Side-chain changes in a minibinder against a HAD family phosphatase

The binder covered a mixed surface on its target, a HAD family phosphatase from Chloroflexota: a helix bearing aromatic and charged side chains, neighbouring hydrophobic loops, and further loops carrying aspartates. All structures and binding changes described here were computed, not measured at the bench.

Target sequence: MKKNKYSLIALDIDGTMVGDNKKLSQRLKTAIKKIQQIGATVSIATGRPFSSAKKFSSLSGCNGPLICFQGAMTYDLTQEKILRYLKLDNKIVSKTLDYFFQKEIEVMIFYDDMISSNNLSGWSKNYAERNEIKFIESKDLNCYKGASPVAIIGVSEPETVANLVCDLKLKLKDNALVTHSLPMLCEIEHLNAGKDKALQELLKSYKIDKSNVVAVGDGKGDQNMIVWAGLGVGIENGHKDVVKSSDLLIPPPEEEGLASFLENLYENNLTI

Starting binder, 79 residues: MSEEEIYEELRKKARELVKNNGSVDELIEFVKEVNEKLPNSNELMFDVIFILVEKLVRKGQEEKAVIVAEEFPKILEER

A model of the two together, with the target as the first chain:
Amino acid sequence: MKKNKYSLIALDIDGTMVGDNKKLSQRLKTAIKKIQQIGATVSIATGRPFSSAKKFSSLSGCNGPLICFQGAMTYDLTQEKILRYLKLDNKIVSKTLDYFFQKEIEVMIFYDDMISSNNLSGWSKNYAERNEIKFIESKDLNCYKGASPVAIIGVSEPETVANLVCDLKLKLKDNALVTHSLPMLCEIEHLNAGKDKALQELLKSYKIDKSNVVAVGDGKGDQNMIVWAGLGVGIENGHKDVVKSSDLLIPPPEEEGLASFLENLYENNLTI
Amino acid sequence: MSEEEIYEELRKKARELVKNNGSVDELIEFVKEVNEKLPNSNELMFDVIFILVEKLVRKGQEEKAVIVAEEFPKILEER
């Protein structure tokens, strides 16, 4: 029976490479180094912003292009250049901001690897801190109508957010992606954002078949790349839909599941 | 116990509630417990509740995450 050989490993950070303590184990760092020495490319695919993701890539030793901002940006660590950077069009920005301002919605704007917000809400501050995003308060966000932010997030109570998402999907149609990752967040992103879409684009330029890709993750934002990859690997205590969609399950990071998986890949010369 | 020790225990409890598939009633009682045990620090309370909401979503317990996110601001308004 023919064994499949894997050449690219895409890894989520939170819930996959690290647990609640946000620390990389030495065992995992060593496993990453070993599979790369025998020819694997290891790429991070994270929702985190660029500066946080780059720091984490350095700490982990991952050698592949860095996918961050939930797939809106891909960065080549070796050549130190941007391969993909999806930003919102000025007309979408103006329309979205006018809509939120008219409804007196708290707004976070992701621009230049930072959040600008016109509010002191506990939700916005905690969102920025947990994602390691620099946060500044600005009393006038109208200046961003001439800019191209990565994302715009409206912050409100869950019922209001549900209505905002529904309404903005109708108003923006196929010109932007409107979602909510948490019940209090209404998120507007580039239509082509997504970890799976960033990874697909990367594979075209690397001439890698998706059958030779492993994708590892635990959360809803990982589901599409896990389903799409040649081998989709979920975390045992991850999101229920991801667990159901995975080809293989591994123990959580607290139990060194990813490290063990990569060690087995190494011992078998990148085959399963 | 110090406020910092209480905060860390509450973070641990939040994770355990999600892991053990805590009921809506258990989650609401936990939100009330956070409010009672951290009465002088809205910042620490928000952090604990945000962790709870985030982990509920990550485990696919979105309906519970909505309920927690709706109830927490109401409890704060009573202070």

Initially, the binder's third helix laid Phe46 and Phe50 against the target helix around Trp123, while its fourth helix covered target Pro158 and Pro183. Binder Glu54 formed a salt bridge with target Arg130, Arg15 and Lys55 with target Asp20, and Arg58 with target Asp218. Each step swapped one or two binder residues in the baseline, the best design up to that point.

The first step changed Pro73 to Phe, and predicted binding was better. The proline, in the fourth helix, had made no steady contact, whereas the phenyl ring lay against target Ser156, Glu157 and Met184. It probably covered unused surface, and removing proline may also have steadied the helix. Elsewhere, binder Asp47 gained a salt bridge to target Arg130. This design became the baseline.

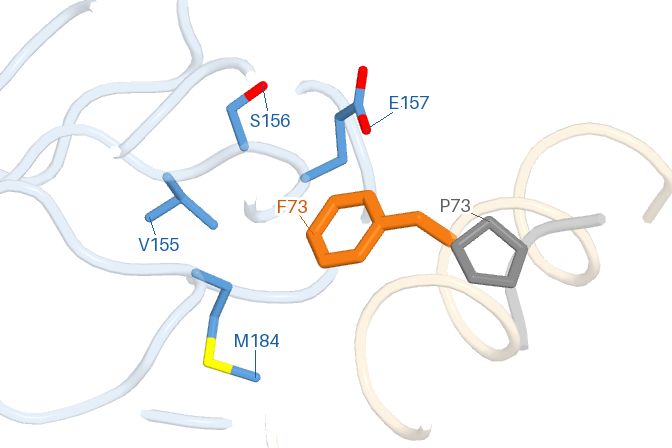
Pro73 to Phe beside target Ser156, Glu157 and Met184, with the old side chain gray, the new one orange and target residues blue. Each close-up shows one of several predicted models, with close polar atoms joined by dashes; some don't hold up in repeat predictions, and the text doesn't count them.

With Glu70 swapped to Leu, the modelled complex was about as favorable as the baseline. Both side chains rested on target Pro158, so the more hydrophobic residue found no new partner. The baseline stood.

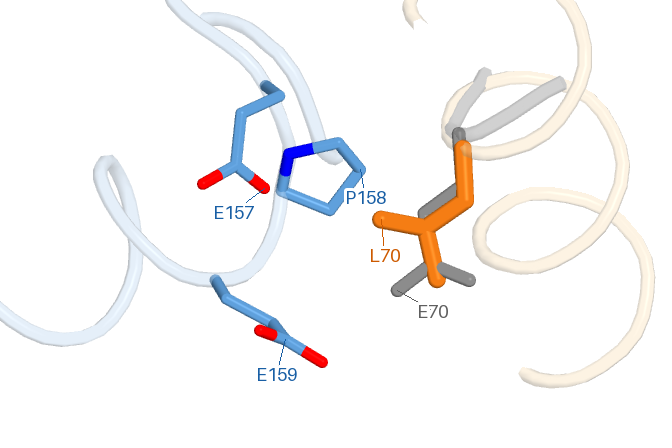
Glu70 to Leu beside target Glu157, Pro158 and Glu159.

The next step combined Glu54 to Gly with Phe73 to Met. Predicted engagement fell sharply, and the variant, which had no reliable placement on the target, was discarded. Glycine removed the carboxylate that had paired with target Arg130 and tends to loosen helices, while methionine replaced the ring against target Met184 with a flexible chain. Either could have been responsible.

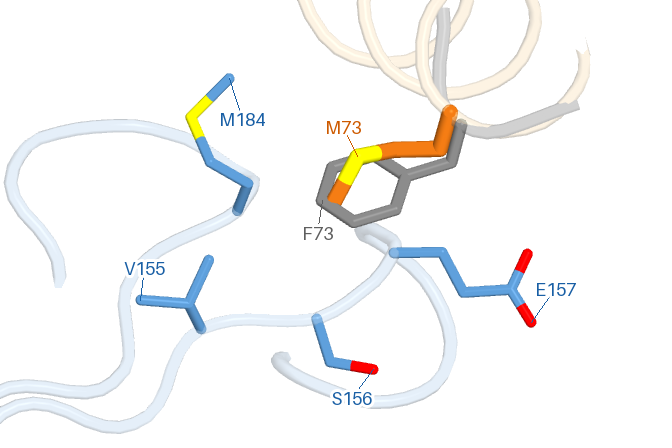
Phe73 to Met near target Val155, Ser156, Glu157 and Met184.

Glu43 to Ala and Ile51 to Lys, both in the third helix, gave an equivalent prediction. Alanine removed a negative charge near target Glu129, and its backbone hydrogen-bonded to target Asn126. The lysine, like the isoleucine, only grazed target Arg130. Neither swap was kept.

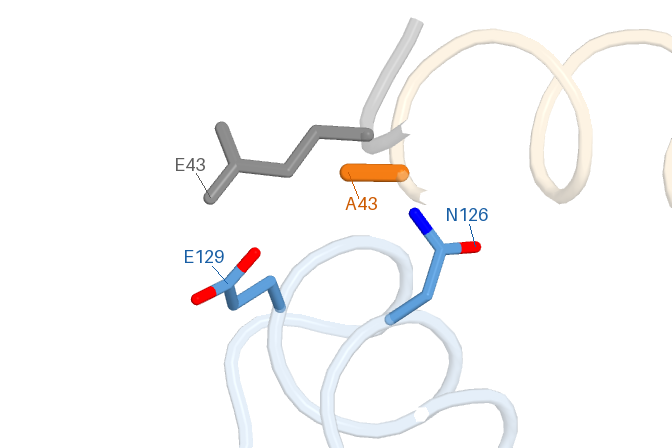
Glu43 to Ala beside target Asn126 and Glu129.

A variant carrying Val53 to Thr and Arg58 to Lys was predicted to bind as well as the baseline. The more polar threonine touched target Met184 but no longer Pro183. Lysine lost the arginine's hydrogen bond to the backbone of target Asp14 but preserved the salt bridge to Asp218, suggesting that the charge mattered more than the group carrying it. The baseline was unchanged.

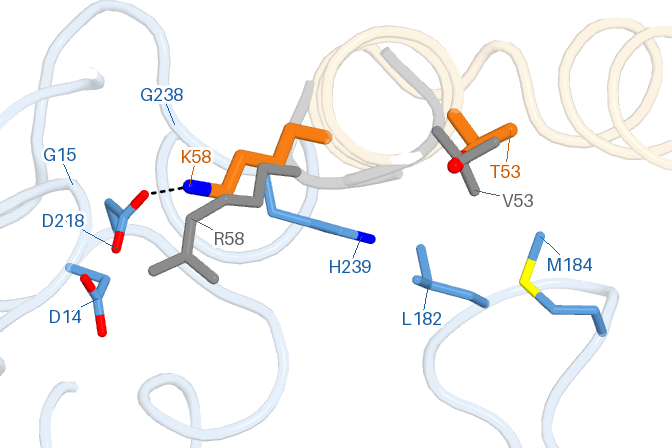
Val53 to Thr and Arg58 to Lys, with target residues including Asp14, Met184 and Asp218.

The joint effect of Glu54 to Arg and Ala69 to Val was to reduce predicted binding. Valine extended the alanine's contact with target Pro158 to Pro183 and Met184, but the charge reversal at 54 abolished the salt bridge to target Arg130. That loss was a plausible cause, although crowding by valine could not be excluded. Both swaps were dropped.

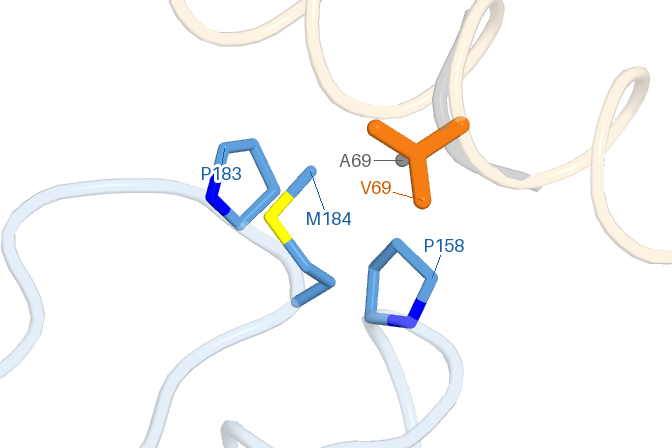
Ala69 to Val among target Pro158, Pro183 and Met184.

Glu43 to Asp, paired with Arg58 to Lys, left the prediction about level. The shorter acid still sat near the like charge of target Glu129, with a backbone hydrogen bond to Asn126, and lysine again paired with target Asp218. These conservative swaps were not retained.

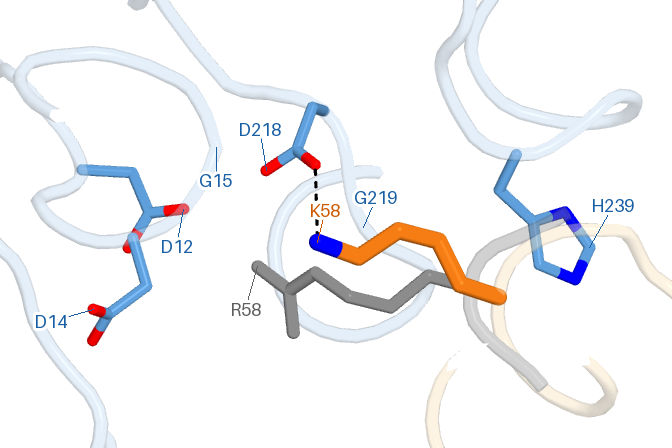
Arg58 to Lys near target Asp14, Asp218 and His239.

When Arg15 to Lys accompanied Ala69 to Arg, modelled binding was far less favorable, and no dependable complex emerged. Lysine conserved the charge facing target Asp20 from the first helix, whereas arginine put a long, charged chain where a methyl group had met target Pro158. Crowding at 69 therefore seemed the likelier cause, though it was not tested alone. The variant was abandoned.

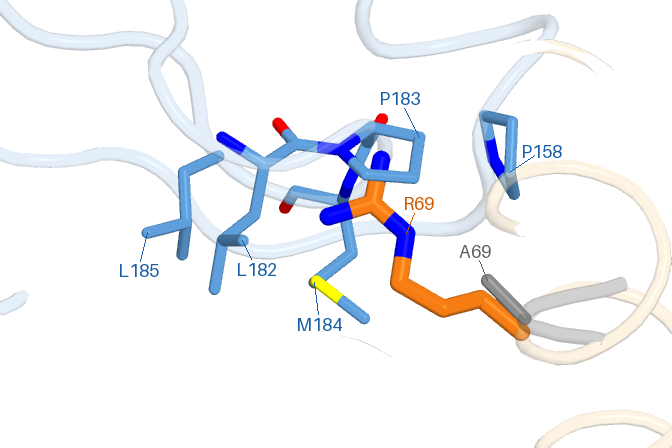
Ala69 to Arg near target Pro158, Pro183 and Met184, with the variant laid onto the earlier design's pose.

Swapping Asp47 to Met alone reduced predicted engagement. The aspartate, in the third helix, had formed a salt bridge with target Arg130, whereas the uncharged methionine only brushed that residue and Asn126. Hydrophobic bulk apparently could not replace the ion pair, and the aspartate stayed.

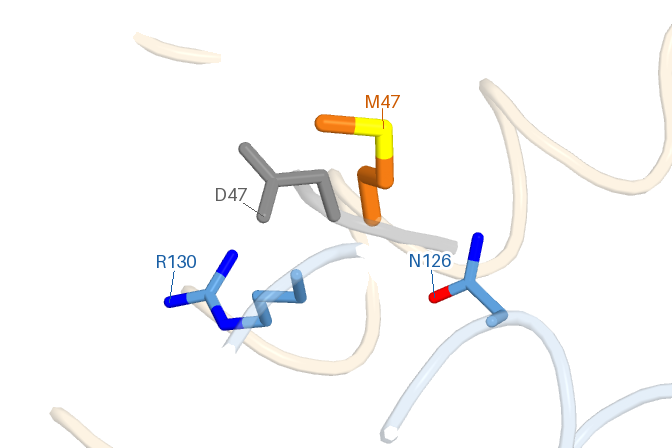
Asp47 to Met beside target Asn126 and Arg130.

The following step made Ile51 to Asp and Arg58 to Lys, and the prediction improved. Where isoleucine had scarcely reached target Arg130, aspartate formed a salt bridge, despite lying near target Asp20. Lysine maintained the bridge to target Asp218 and lay against Gly238. Earlier pairs containing Lys58 had been neutral, which pointed toward the new acid without isolating its effect. Both swaps entered the baseline.

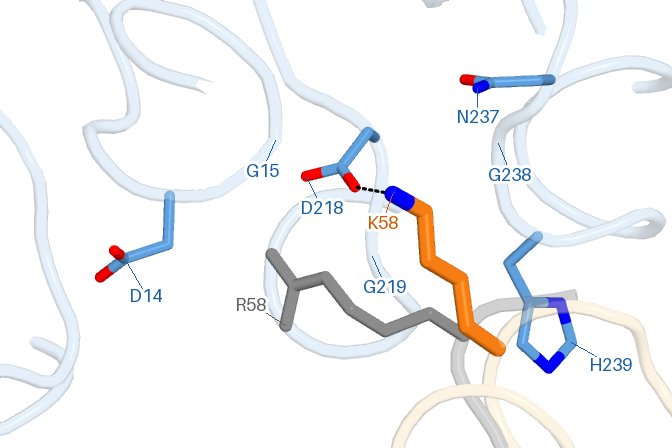
Arg58 to Lys among target residues including Asp218, Gly238 and His239.

In the model, the Val53 to Ile variant bound about as favorably as this new baseline. Isoleucine met the same target residues, Pro183 and Met184, so its extra carbon seemed to be tolerated without adding much. Valine was retained.

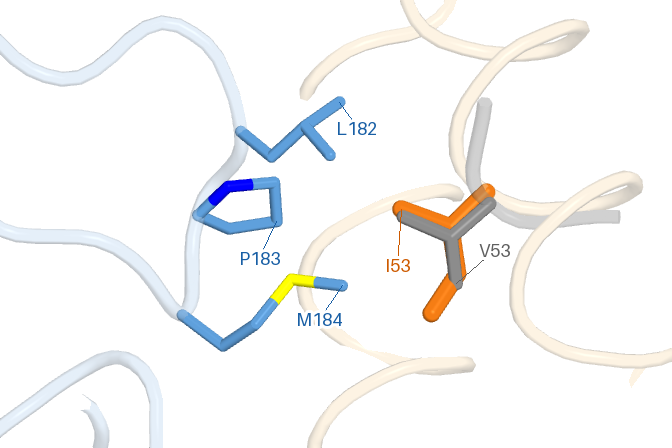
Val53 to Ile against target Leu182, Pro183 and Met184.

Introducing Glu43 to Ala together with Phe73 to His lowered predicted binding. Ala43 made the same backbone hydrogen bond to target Asn126 as in its earlier, neutral pairing. Phenylalanine had by now contacted target Trp123, Ser156, Glu157 and Met184, but histidine reached only Glu157. The smaller, more polar ring was thus the probable cause, and neither swap was adopted.

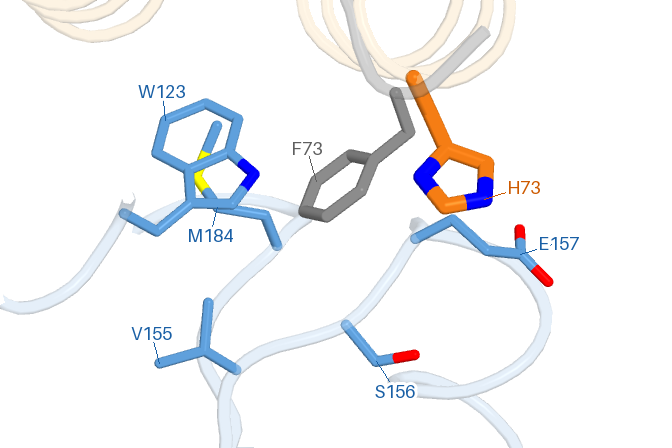
Phe73 to His near target Trp123, Ser156, Glu157 and Met184.

Glu54 to Pro with Ala65 to Pro gave a much worse prediction, with no trustworthy binding position. Glu54 had paired with target Arg130 and leaned on Leu182, while Ala65 had lightly touched target Pro183. Besides removing that salt bridge, the swaps placed a residue lacking a backbone hydrogen-bond donor in each of the two main interface helices, possibly distorting them. The baseline remained.

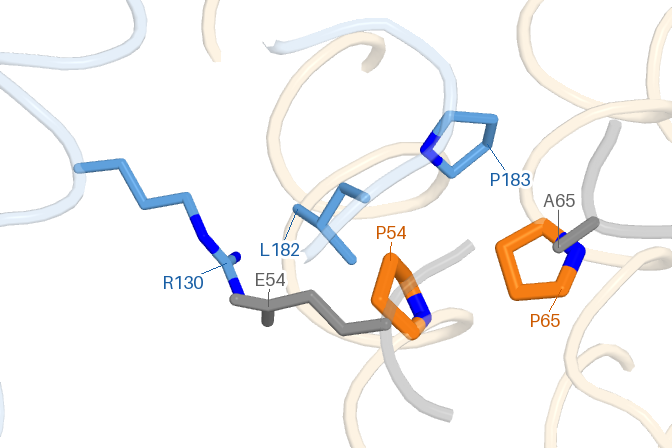
Glu54 to Pro and Ala65 to Pro near target Arg130, Leu182 and Pro183, with the variant laid onto the earlier design's pose.

With Asn42 to Glu and Val66 to Ala, the computed binding was more favorable than the baseline's. The longer glutamate hydrogen-bonded to target Asn126, which asparagine had hardly reached, and alanine preserved valine's contacts with target Pro158 and Pro183. Binder Phe50 also gained contact with target Asn126 and Met184, and Val53 with Leu182. The smaller residue may have let the helices settle closer, but the two contributions could not be separated. Both were carried forward.

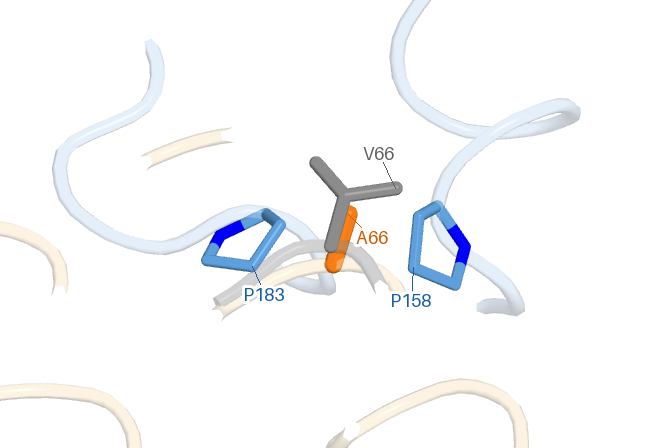
Val66 to Ala against target Pro158 and Pro183.

Val24 to Asp combined with Val53 to Ile left predicted engagement comparable to the baseline. Position 24, in the second helix, made no lasting target contact with either residue. Isoleucine added target Trp123 to the contacts with Leu182, Pro183 and Met184, without evident benefit, and the pair was not kept.

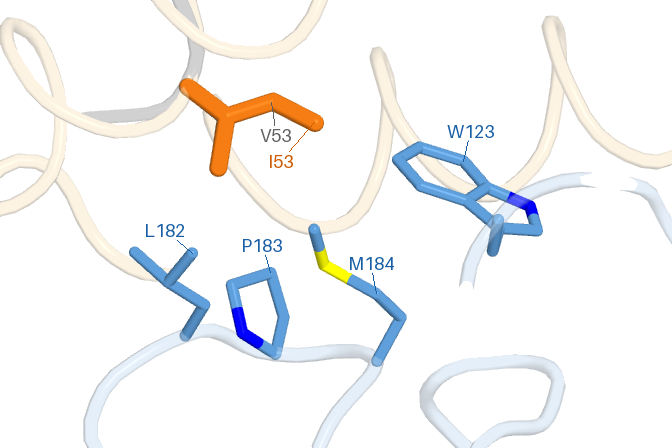
Val53 to Ile among target Trp123, Leu182, Pro183 and Met184.

The best design overall therefore carried Asn42 to Glu, Ile51 to Asp, Arg58 to Lys, Val66 to Ala and Pro73 to Phe. It had a confidently modelled interface and was predicted to bind far better than the starting binder.

Final sequence: MSEEEIYEELRKKARELVKNNGSVDELIEFVKEVNEKLPNSEELMFDVIFDLVEKLVKKGQEEKAAIVAEEFFKILEER

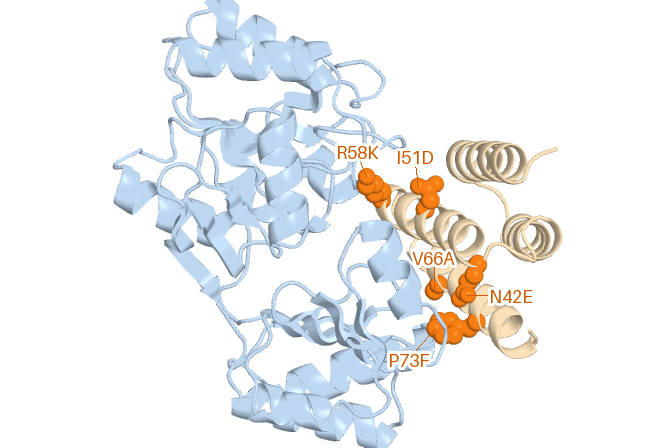
The whole final complex, with the target pale blue, the binder pale orange and side chains that differ from the start as orange spheres.

Taken together, the predictions favored a hydrophobic centre with complementary charges around it. Binder Phe46, Phe50 and Phe72, none of them varied, covered target Trp123. Phenylalanine at 73, reaching target Met184, was the only gain traced to a single swap. Valine or isoleucine suited position 53, and the best design presented alanines at 65, 66 and 69 to target Pro158 and Pro183.

Around this centre, the models favored acids at binder 47 and 54 facing target Arg130. The acid at 51 belonged to an improving pair, although its salt bridge was absent from the final model. Either arginine or lysine at 58 paired with target Asp218, binder Arg11, Arg15 and Lys55 met target Asp20, and Glu42 supplied a hydrogen bond to target Asn126. The predictions argued against removing the acid at 47 and, on the evidence of paired swaps, against losing Glu54 or Phe73, enlarging Ala69, or placing proline within the interface helices.